# Fitting a minibinder to a charged helical face of a hemerythrin family protein

A surface that mixes grease with charge poses an awkward problem: a binder must cover the nonpolar side chains without stranding the charged ones beside them. This helical site, on a hemerythrin family protein from a Rhodocyclaceae bacterium, set isoleucine, leucine and tyrosine among glutamates, glutamines and arginine.

Target sequence: MNPADHPSSDSAVTRPSTGPTRRETAVEIDEEHRIQARLIRALAALLGEHGDTAELLVALVQYSRQHFDGEERAMARYAYPGAAQHCAEHRRLCCELDHLLALDRSSDAFAASVTRLVSALRSHVDHTDARLLGFLRGVAGGAPLQTVID

Starting binder sequence: QIRELIDLIKFLVKRFKRRGNEEDLEPILALYKALPSIAGDEDEEELKEIKKEIKSSPKGEKMKEFIREMDRV

Co-folded model of the target and the binder:
Amino acid sequence: MNPADHPSSDSAVTRPSTGPTRRETAVEIDEEHRIQARLIRALAALLGEHGDTAELLVALVQYSRQHFDGEERAMARYAYPGAAQHCAEHRRLCCELDHLLALDRSSDAFAASVTRLVSALRSHVDHTDARLLGFLRGVAGGAPLQTVID
Amino acid sequence: QIRELIDLIKFLVKRFKRRGNEEDLEPILALYKALPSIAGDEDEEELKEIKKEIKSSPKGEKMKEFIREMDRV
């Protein structure tokens, strides 16, 4: 543990041992989106084949929660202006994931809910996460994000 | 289908080893449990190598619990 654990102060020090850089954070979030997309595709394919979706659903839920938590830490660390709205969207999506876990997986309601969740997650990545990534990448060259946005 | 899941597990294991974050183990276990019960001989051998690689990683009580769960699968 770092004894000088004062918080996310605006240190300009490039010290890799204190955690990922802003650029590395954006790269990791991009990776996480591709992983989630692979889980989503696998779940949808298995559902279409009437296969047993139980464990793959668990994997998607657990991974999505970890992904959201990681984004929230990044938003707090870098003081992302859109954090409140972004986190609220995560809470809604987590509620949808929990609801899906509680449904009868053989039901029409489950299949319909999977379809809605897939669409909601894609929209979240394509719009809400894209704004976060733009924020994180906008200062990768050292310029503050607010000076990059026209 | 099963190949895509195995590749994903391998990717996540590499990510876990790079980051050293035990939170990364939870999705790996869930995916491992999602695999079909029967795979080809090649797939089974690759799964054994994945399990061995995870077991060779150092670390605490969460890793030990993870290994117990994997051995039950």

The 73-residue binder met the site with its first two helices. Each candidate was made from the best design so far, the incumbent, and compared with it. All structures and mutational effects were computed, not measured.

## Gln1Phe

Gln1Phe was predicted to be tolerated, with no real gain. At the binder's tip, glutamine had only grazed target Ala42, Ala45, Leu46 and Glu49. Phenylalanine settled against the three nonpolar residues, but packing from a chain end apparently added little, and the incumbent stayed.

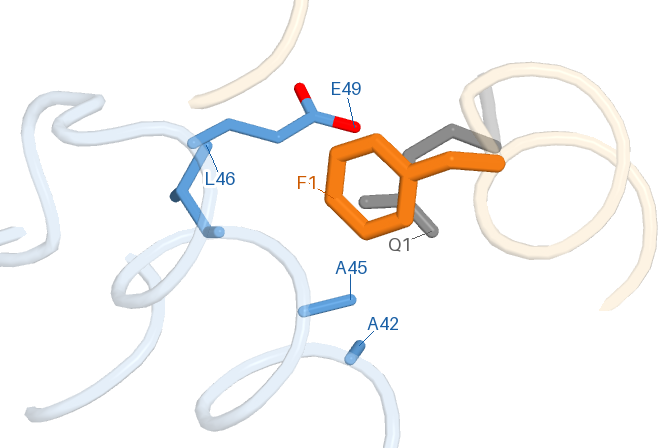
Gln1Phe near target Ala42, Ala45, Leu46 and Glu49, with the old side chain gray, the new one orange and target residues blue. Throughout, dashed lines are the polar contacts of just the one model drawn; some don't hold up in repeat predictions, and the text doesn't count them.

## Arg15Met

Arg15Met was predicted to be severely damaging. On helix 1, arginine had formed salt bridges with target Glu31 and Glu32 while resting against Ile35. Methionine kept a long, flexible chain but no charge, and the candidate could not be placed reliably on the target.

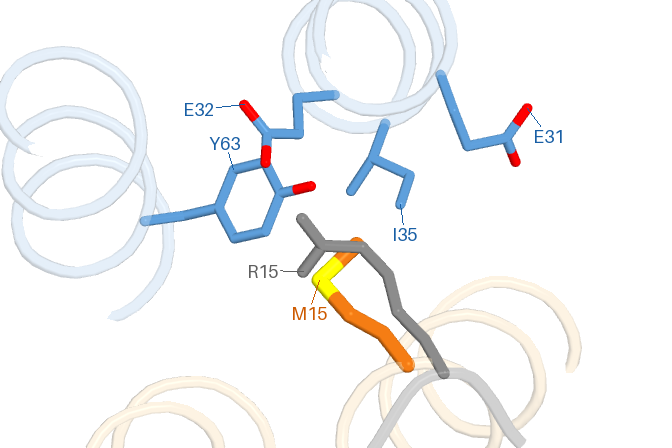
Arg15Met with target Glu31, Glu32, Ile35 and Tyr63.

## Arg15Ile

Arg15Ile also gave a far poorer predicted binder, again without a trustworthy binding mode. Isoleucine might have suited target Ile35, but offered the glutamates nothing. Both results suggested that nonpolar contact could not replace the salt bridges.

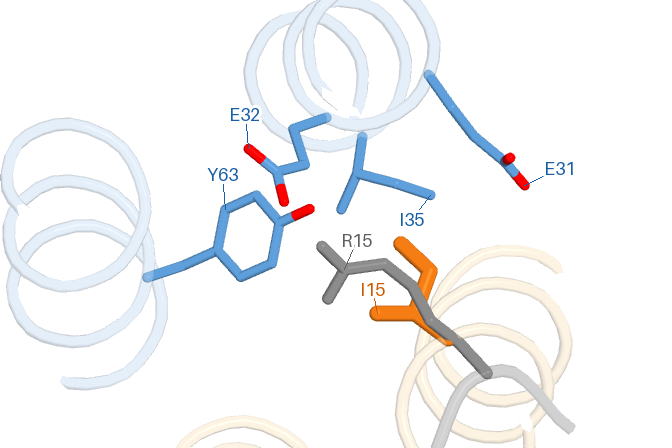
Arg15Ile with target Glu31, Glu32, Ile35 and Tyr63.

## Arg18Lys

Predicted binding was essentially unchanged by Arg18Lys. The helix 1 arginine had paired with target Glu28 and Glu31, whereas lysine found no lasting partner, and helix 2 rearranged some of its packing. These salt bridges thus seemed dispensable, though the incumbent kept its arginine.

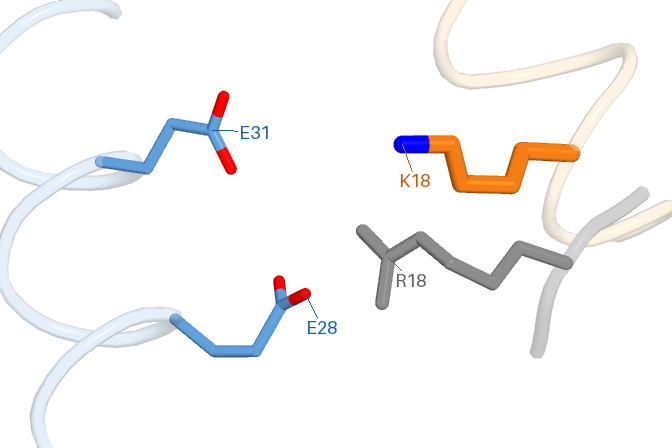
Arg18Lys beside target Glu28 and Glu31.

## Leu31Lys

Leu31Lys was expected to hurt badly. From helix 2, leucine had lain against target Leu39 and Ala59; with lysine, no dependable complex emerged. Burying a charge in that nonpolar patch probably meant stripping away its water with nothing in return.

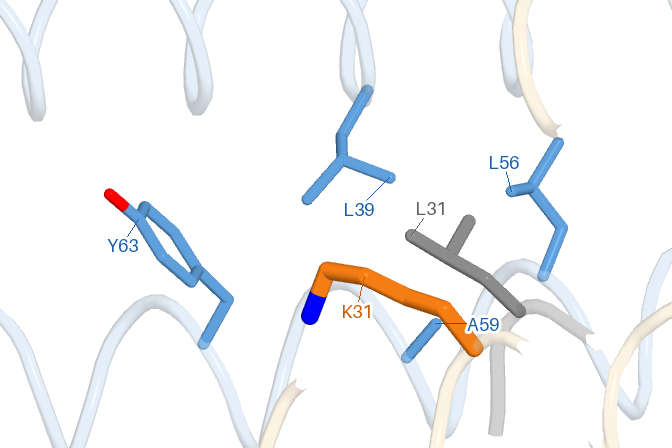
Leu31Lys among target Leu39, Leu56, Ala59 and Tyr63.

## Pro27Ser

The Pro27Ser candidate was predicted to bind worse. Serine preserved this helix 2 position's contact with target Tyr63 and added a hydrogen bond to Gln66. However, binder Arg18 lost target Glu28, and binder Leu31 left target Ala59. Proline's rigid ring may have helped seat the helices.

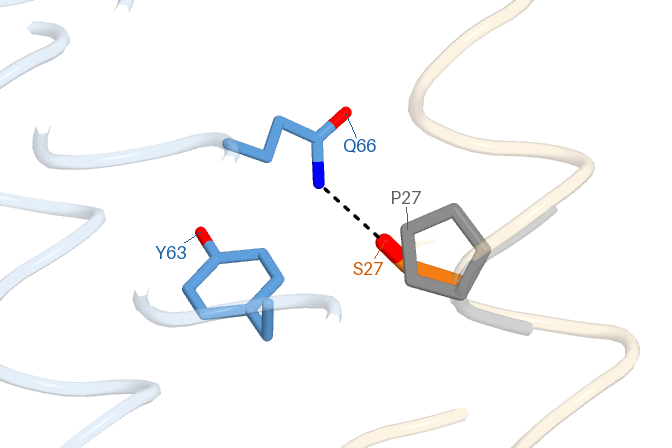
Pro27Ser near target Tyr63 and Gln66, with the old binder overlaid on the new pose.

## Arg15His and Ala34Lys

Together, Arg15His and Ala34Lys were predicted to be highly damaging. The binding mode became uncertain. Histidine, shorter and mostly neutral, was a poor stand-in for arginine beside the target's glutamates. That alone could have explained the result, so the effect of lysine on helix 2, where alanine had touched target Glu55, remained unknown.

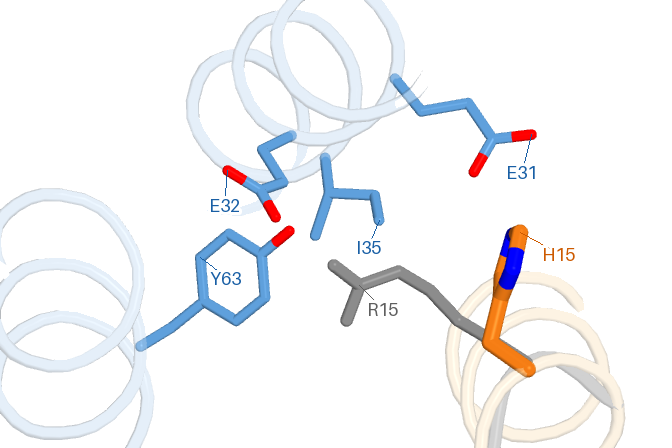
Arg15His with target Glu31, Glu32, Ile35 and Tyr63, the variant overlaid on the earlier design's pose.

## Lys33Arg

Lys33Arg made no appreciable difference to predicted binding and was not adopted. Both long, positive side chains leaned from helix 2 onto target Glu55 without forming a salt bridge.

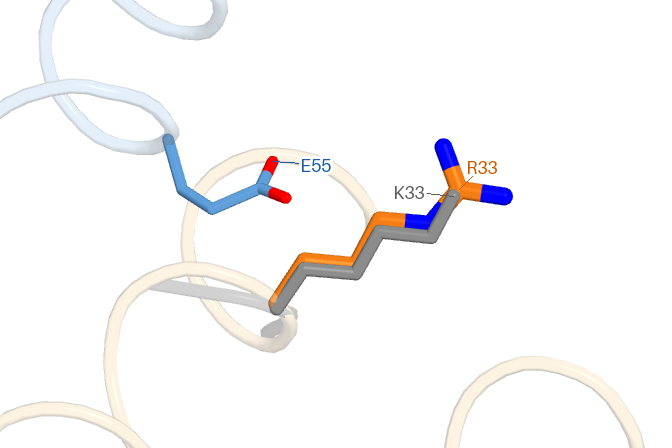
Lys33Arg beside target Glu55.

## Glu4Gln and Ala34Tyr

Combining Glu4Gln with Ala34Tyr produced a poorer predicted binder. On helix 1, glutamine brushed target Arg38 as glutamate had, but without the complementary charge. Tyrosine extended alanine's contact with target Glu55 to Leu46 and Leu56, while binder Arg15 lost its bridge to target Glu31. Despite the broader packing the pair fell short, and neither mutation could be blamed alone.

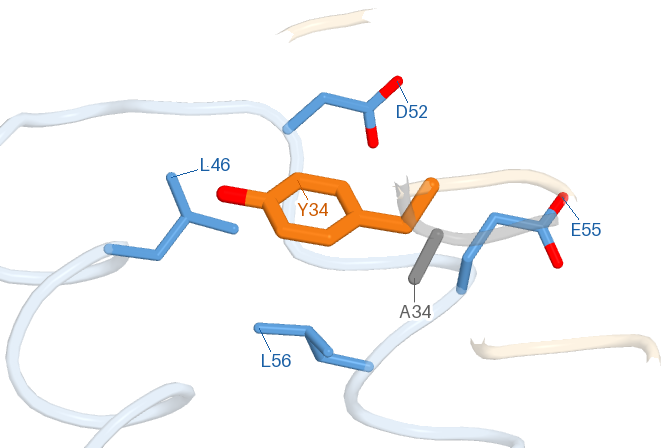
Ala34Tyr among target Leu46, Asp52, Glu55 and Leu56.

## Phe11Asp

Phe11Asp was predicted to be advantageous, and the candidate became the incumbent. Phenylalanine on helix 1 had rested on target Glu31 and Ile35; aspartate instead formed a salt bridge with Arg38. Binder Leu12 also reached target Tyr63, although binder Arg15 let go of target Glu31. Pairing with the target's arginine appeared to be worth more than the ring's packing.

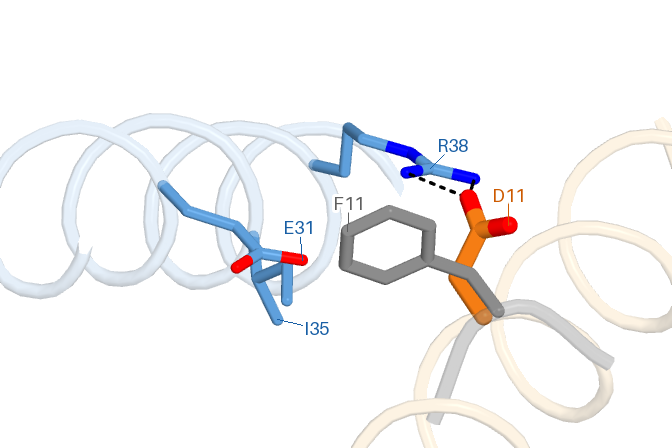
Phe11Asp with target Glu31, Ile35 and Arg38.

## Pro27Asp

Pro27Asp was expected to hurt. In the new incumbent, proline nestled against target Gln62, Tyr63 and Gln66. Aspartate kept the tyrosine contact and hydrogen-bonded to both glutamines, but binder Glu23 lost its backbone hydrogen bond to target Gln66, and binder Leu12 and Ala30 lost packing. As with serine, new hydrogen bonds did not seem to make up for proline's shape.

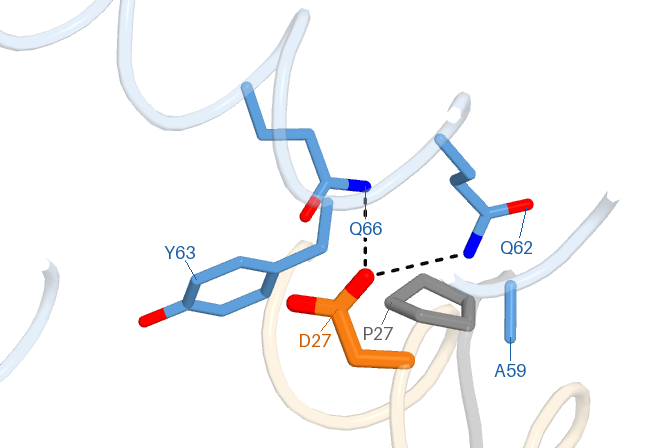
Pro27Asp near target Ala59, Gln62, Tyr63 and Gln66.

## Leu12Phe

With Leu12Phe, the binder was predicted to bind worse. The helix 1 leucine had touched target Ile35 and Tyr63, and phenylalanine added Leu39. The larger ring may have crowded its neighbours: binder Leu31 lost that same Leu39, Pro27 lost target Tyr63, and Arg15 lost a bridge to target Glu28.

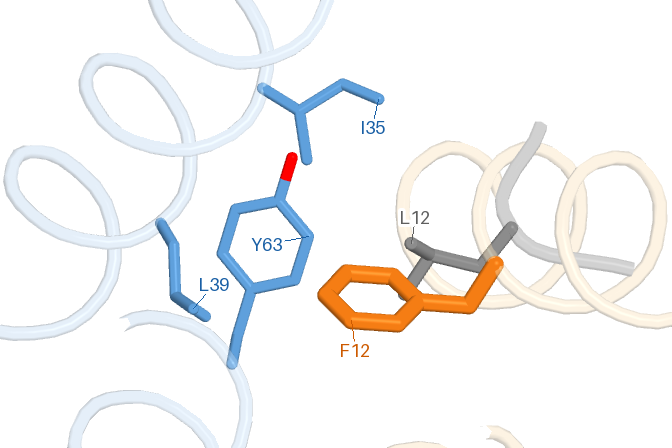
Leu12Phe against target Ile35, Leu39 and Tyr63.

## Ser37Pro

Ser37Pro gave a better predicted binder and was carried forward alongside Asp11. Neither residue at this loop position made lasting contact with the target, but nearby binder Ala34 regained its packing on target Glu55. Proline may have stiffened the loop and steadied the end of helix 2.

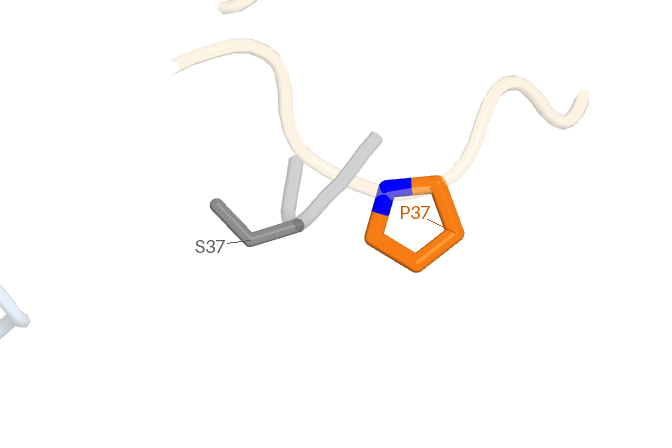
Ser37Pro, with the old binder overlaid on the new pose and no target residue near enough to draw.

## Leu8Asp and Arg15Tyr

The candidate carrying Leu8Asp and Arg15Tyr was predicted to bind far worse. On helix 1, Leu8 had covered target Arg38 and Leu39; aspartate bridged to Arg38 and Arg41 but abandoned the leucine. Tyrosine traded arginine's bridges to target Glu28 and Glu32 for packing on Glu31, Arg34 and Ile35, and the binder shifted. The damage fitted the earlier losses of Arg15, although either mutation could have contributed.

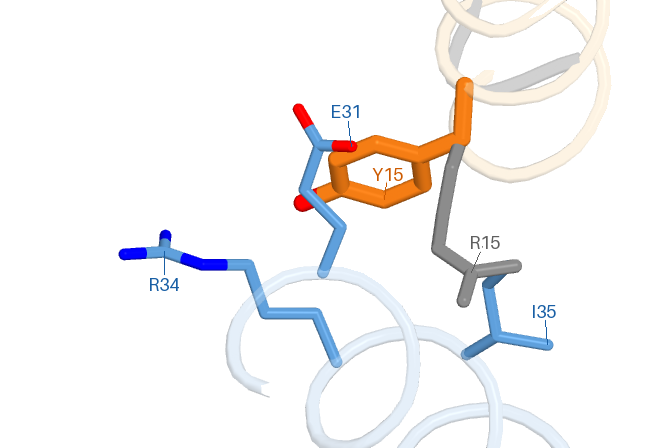
Arg15Tyr with target Glu31, Arg34 and Ile35, the old binder overlaid on the new pose.

## Lys33Arg

Lys33Arg, now in the updated incumbent, was again predicted to be tolerated. Arginine lay against target Glu55 just as lysine had. Binder Arg15 picked up target Tyr63 to no evident benefit, and lysine stayed.

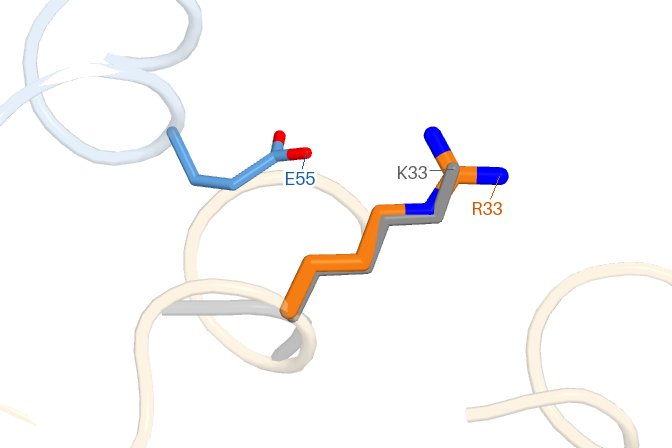
Lys33Arg next to target Glu55.

## Leu5Met

Leu5Met was predicted to be damaging. Leucine on helix 1 had only skimmed target Ala42 and Leu56, and methionine held no contact, while binder Ala34 gained target Leu56. Such small changes did not readily explain the decline.

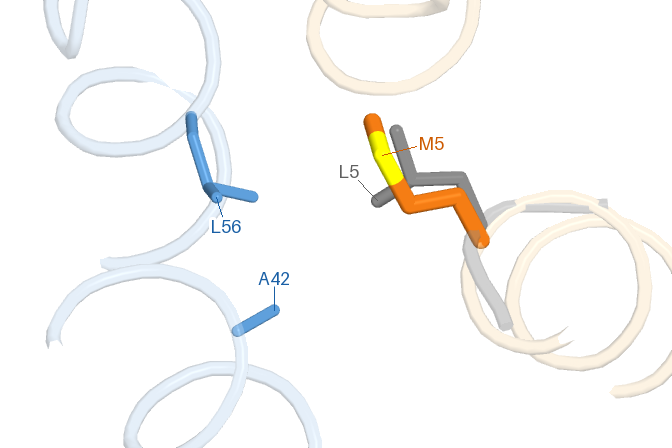
Leu5Met near target Ala42 and Leu56.

## Leu8Tyr and Ala34Gly

Pairing Leu8Tyr with Ala34Gly was expected to hurt greatly. Tyrosine kept target Arg38 but lost Leu39, and glycine gave up target Glu55. The binder moved, separating its Leu12 from target Tyr63 and its Arg19 from target Glu32. An oversized ring, a helix loosened by glycine, or both could have been responsible.

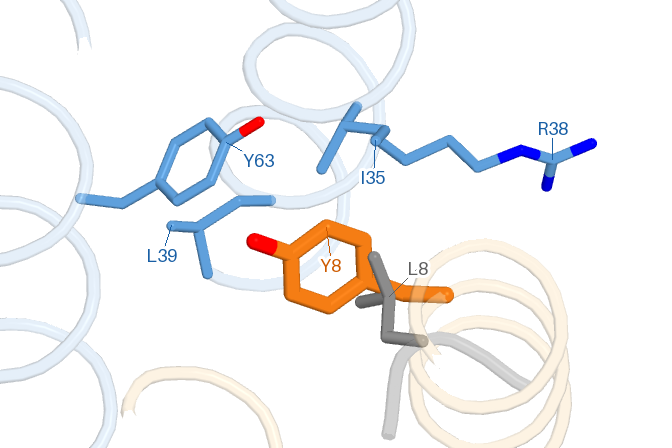
Leu8Tyr among target Ile35, Arg38, Leu39 and Tyr63.

## Glu46Ala and Lys55Arg

Glu46Ala with Lys55Arg was expected to help, and both entered the incumbent. These binder positions lay on helix 3, with no sustained target contact before or after, so interface contacts did not explain the gain. A steadier fold or more positive net charge was possible, and neither mutation was tested alone.

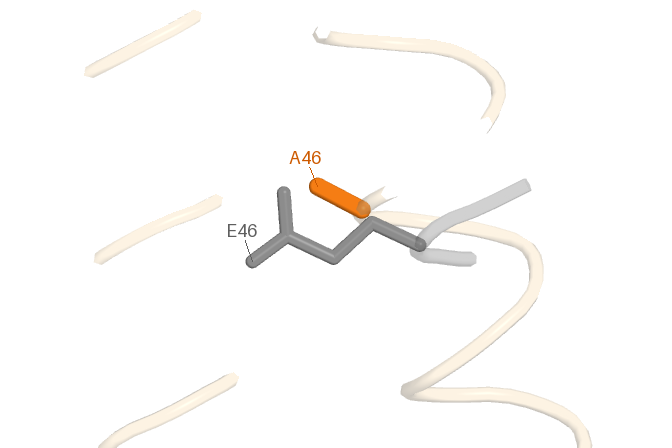
Glu46Ala, with no target residue within drawing range.

## Glu23Asn and Ile67Tyr

Glu23Asn plus Ile67Tyr made a much poorer predicted binder. Asparagine on helix 2 retained the backbone hydrogen bond to target Gln66, and position 67, on helix 4, remained off the interface. The contacts offered no explanation, though either mutation might have disturbed the binder's fold.

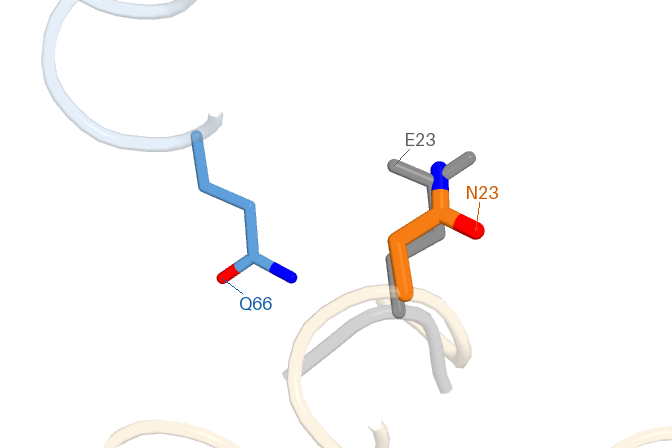
Glu23Asn beside target Gln66.

## The resulting design

The best design combined Phe11Asp, Ser37Pro, Glu46Ala and Lys55Arg. It was predicted to bind far better than the starting binder, with a confidently modelled interface.

Final binder sequence: QIRELIDLIKDLVKRFKRRGNEEDLEPILALYKALPPIAGDEDEEALKEIKKEIRSSPKGEKMKEFIREMDRV

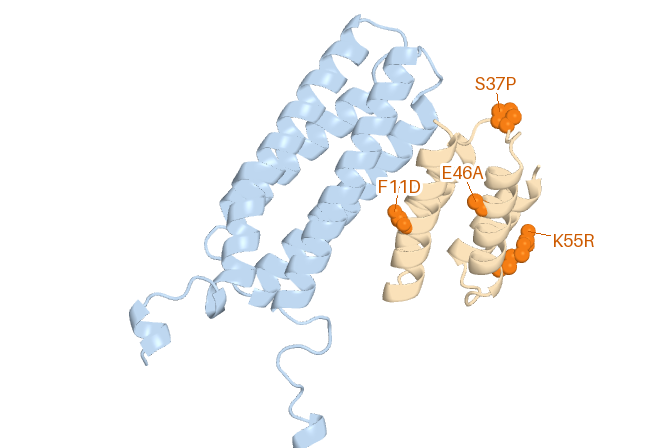
The final complex, with the target pale blue, the binder pale orange and side chains that differ from the start as orange spheres.

## What this target wants

The predictions favored charges matched to the target along helix 1. Binder Arg15, facing target Glu28 and Glu32, appeared essential: every candidate lacking it fared far worse. Binder Arg19 joined the same acidic cluster, as did Arg18, where lysine was tolerated. Target Arg38 was best served by acidic partners, with Asp11 preferred over phenylalanine and Glu4 also pairing with it in the final model.

Between the charges, the predictions favored moderately sized nonpolar residues: binder Leu8, Leu12 and Leu31 over target Ile35, Leu39, Ala59 and Tyr63. On helix 2, binder Pro27 fitted against target Gln62, Tyr63 and Gln66, while binder Glu23 and Glu26 hydrogen-bonded to that glutamine at 66. Binder position 33 accepted lysine or arginine, and proline was preferred in the loop at 37.

The changes to avoid were removing the charge at binder position 15, adding one at 31, enlarging Leu12, and trading Pro27 for small polar residues. Keeping Leu5 was also favored, as was keeping Leu8 and Ala34, although those two were only changed alongside other residues. Extra contacts alone did not ensure better predicted binding, especially when established ones were lost in exchange.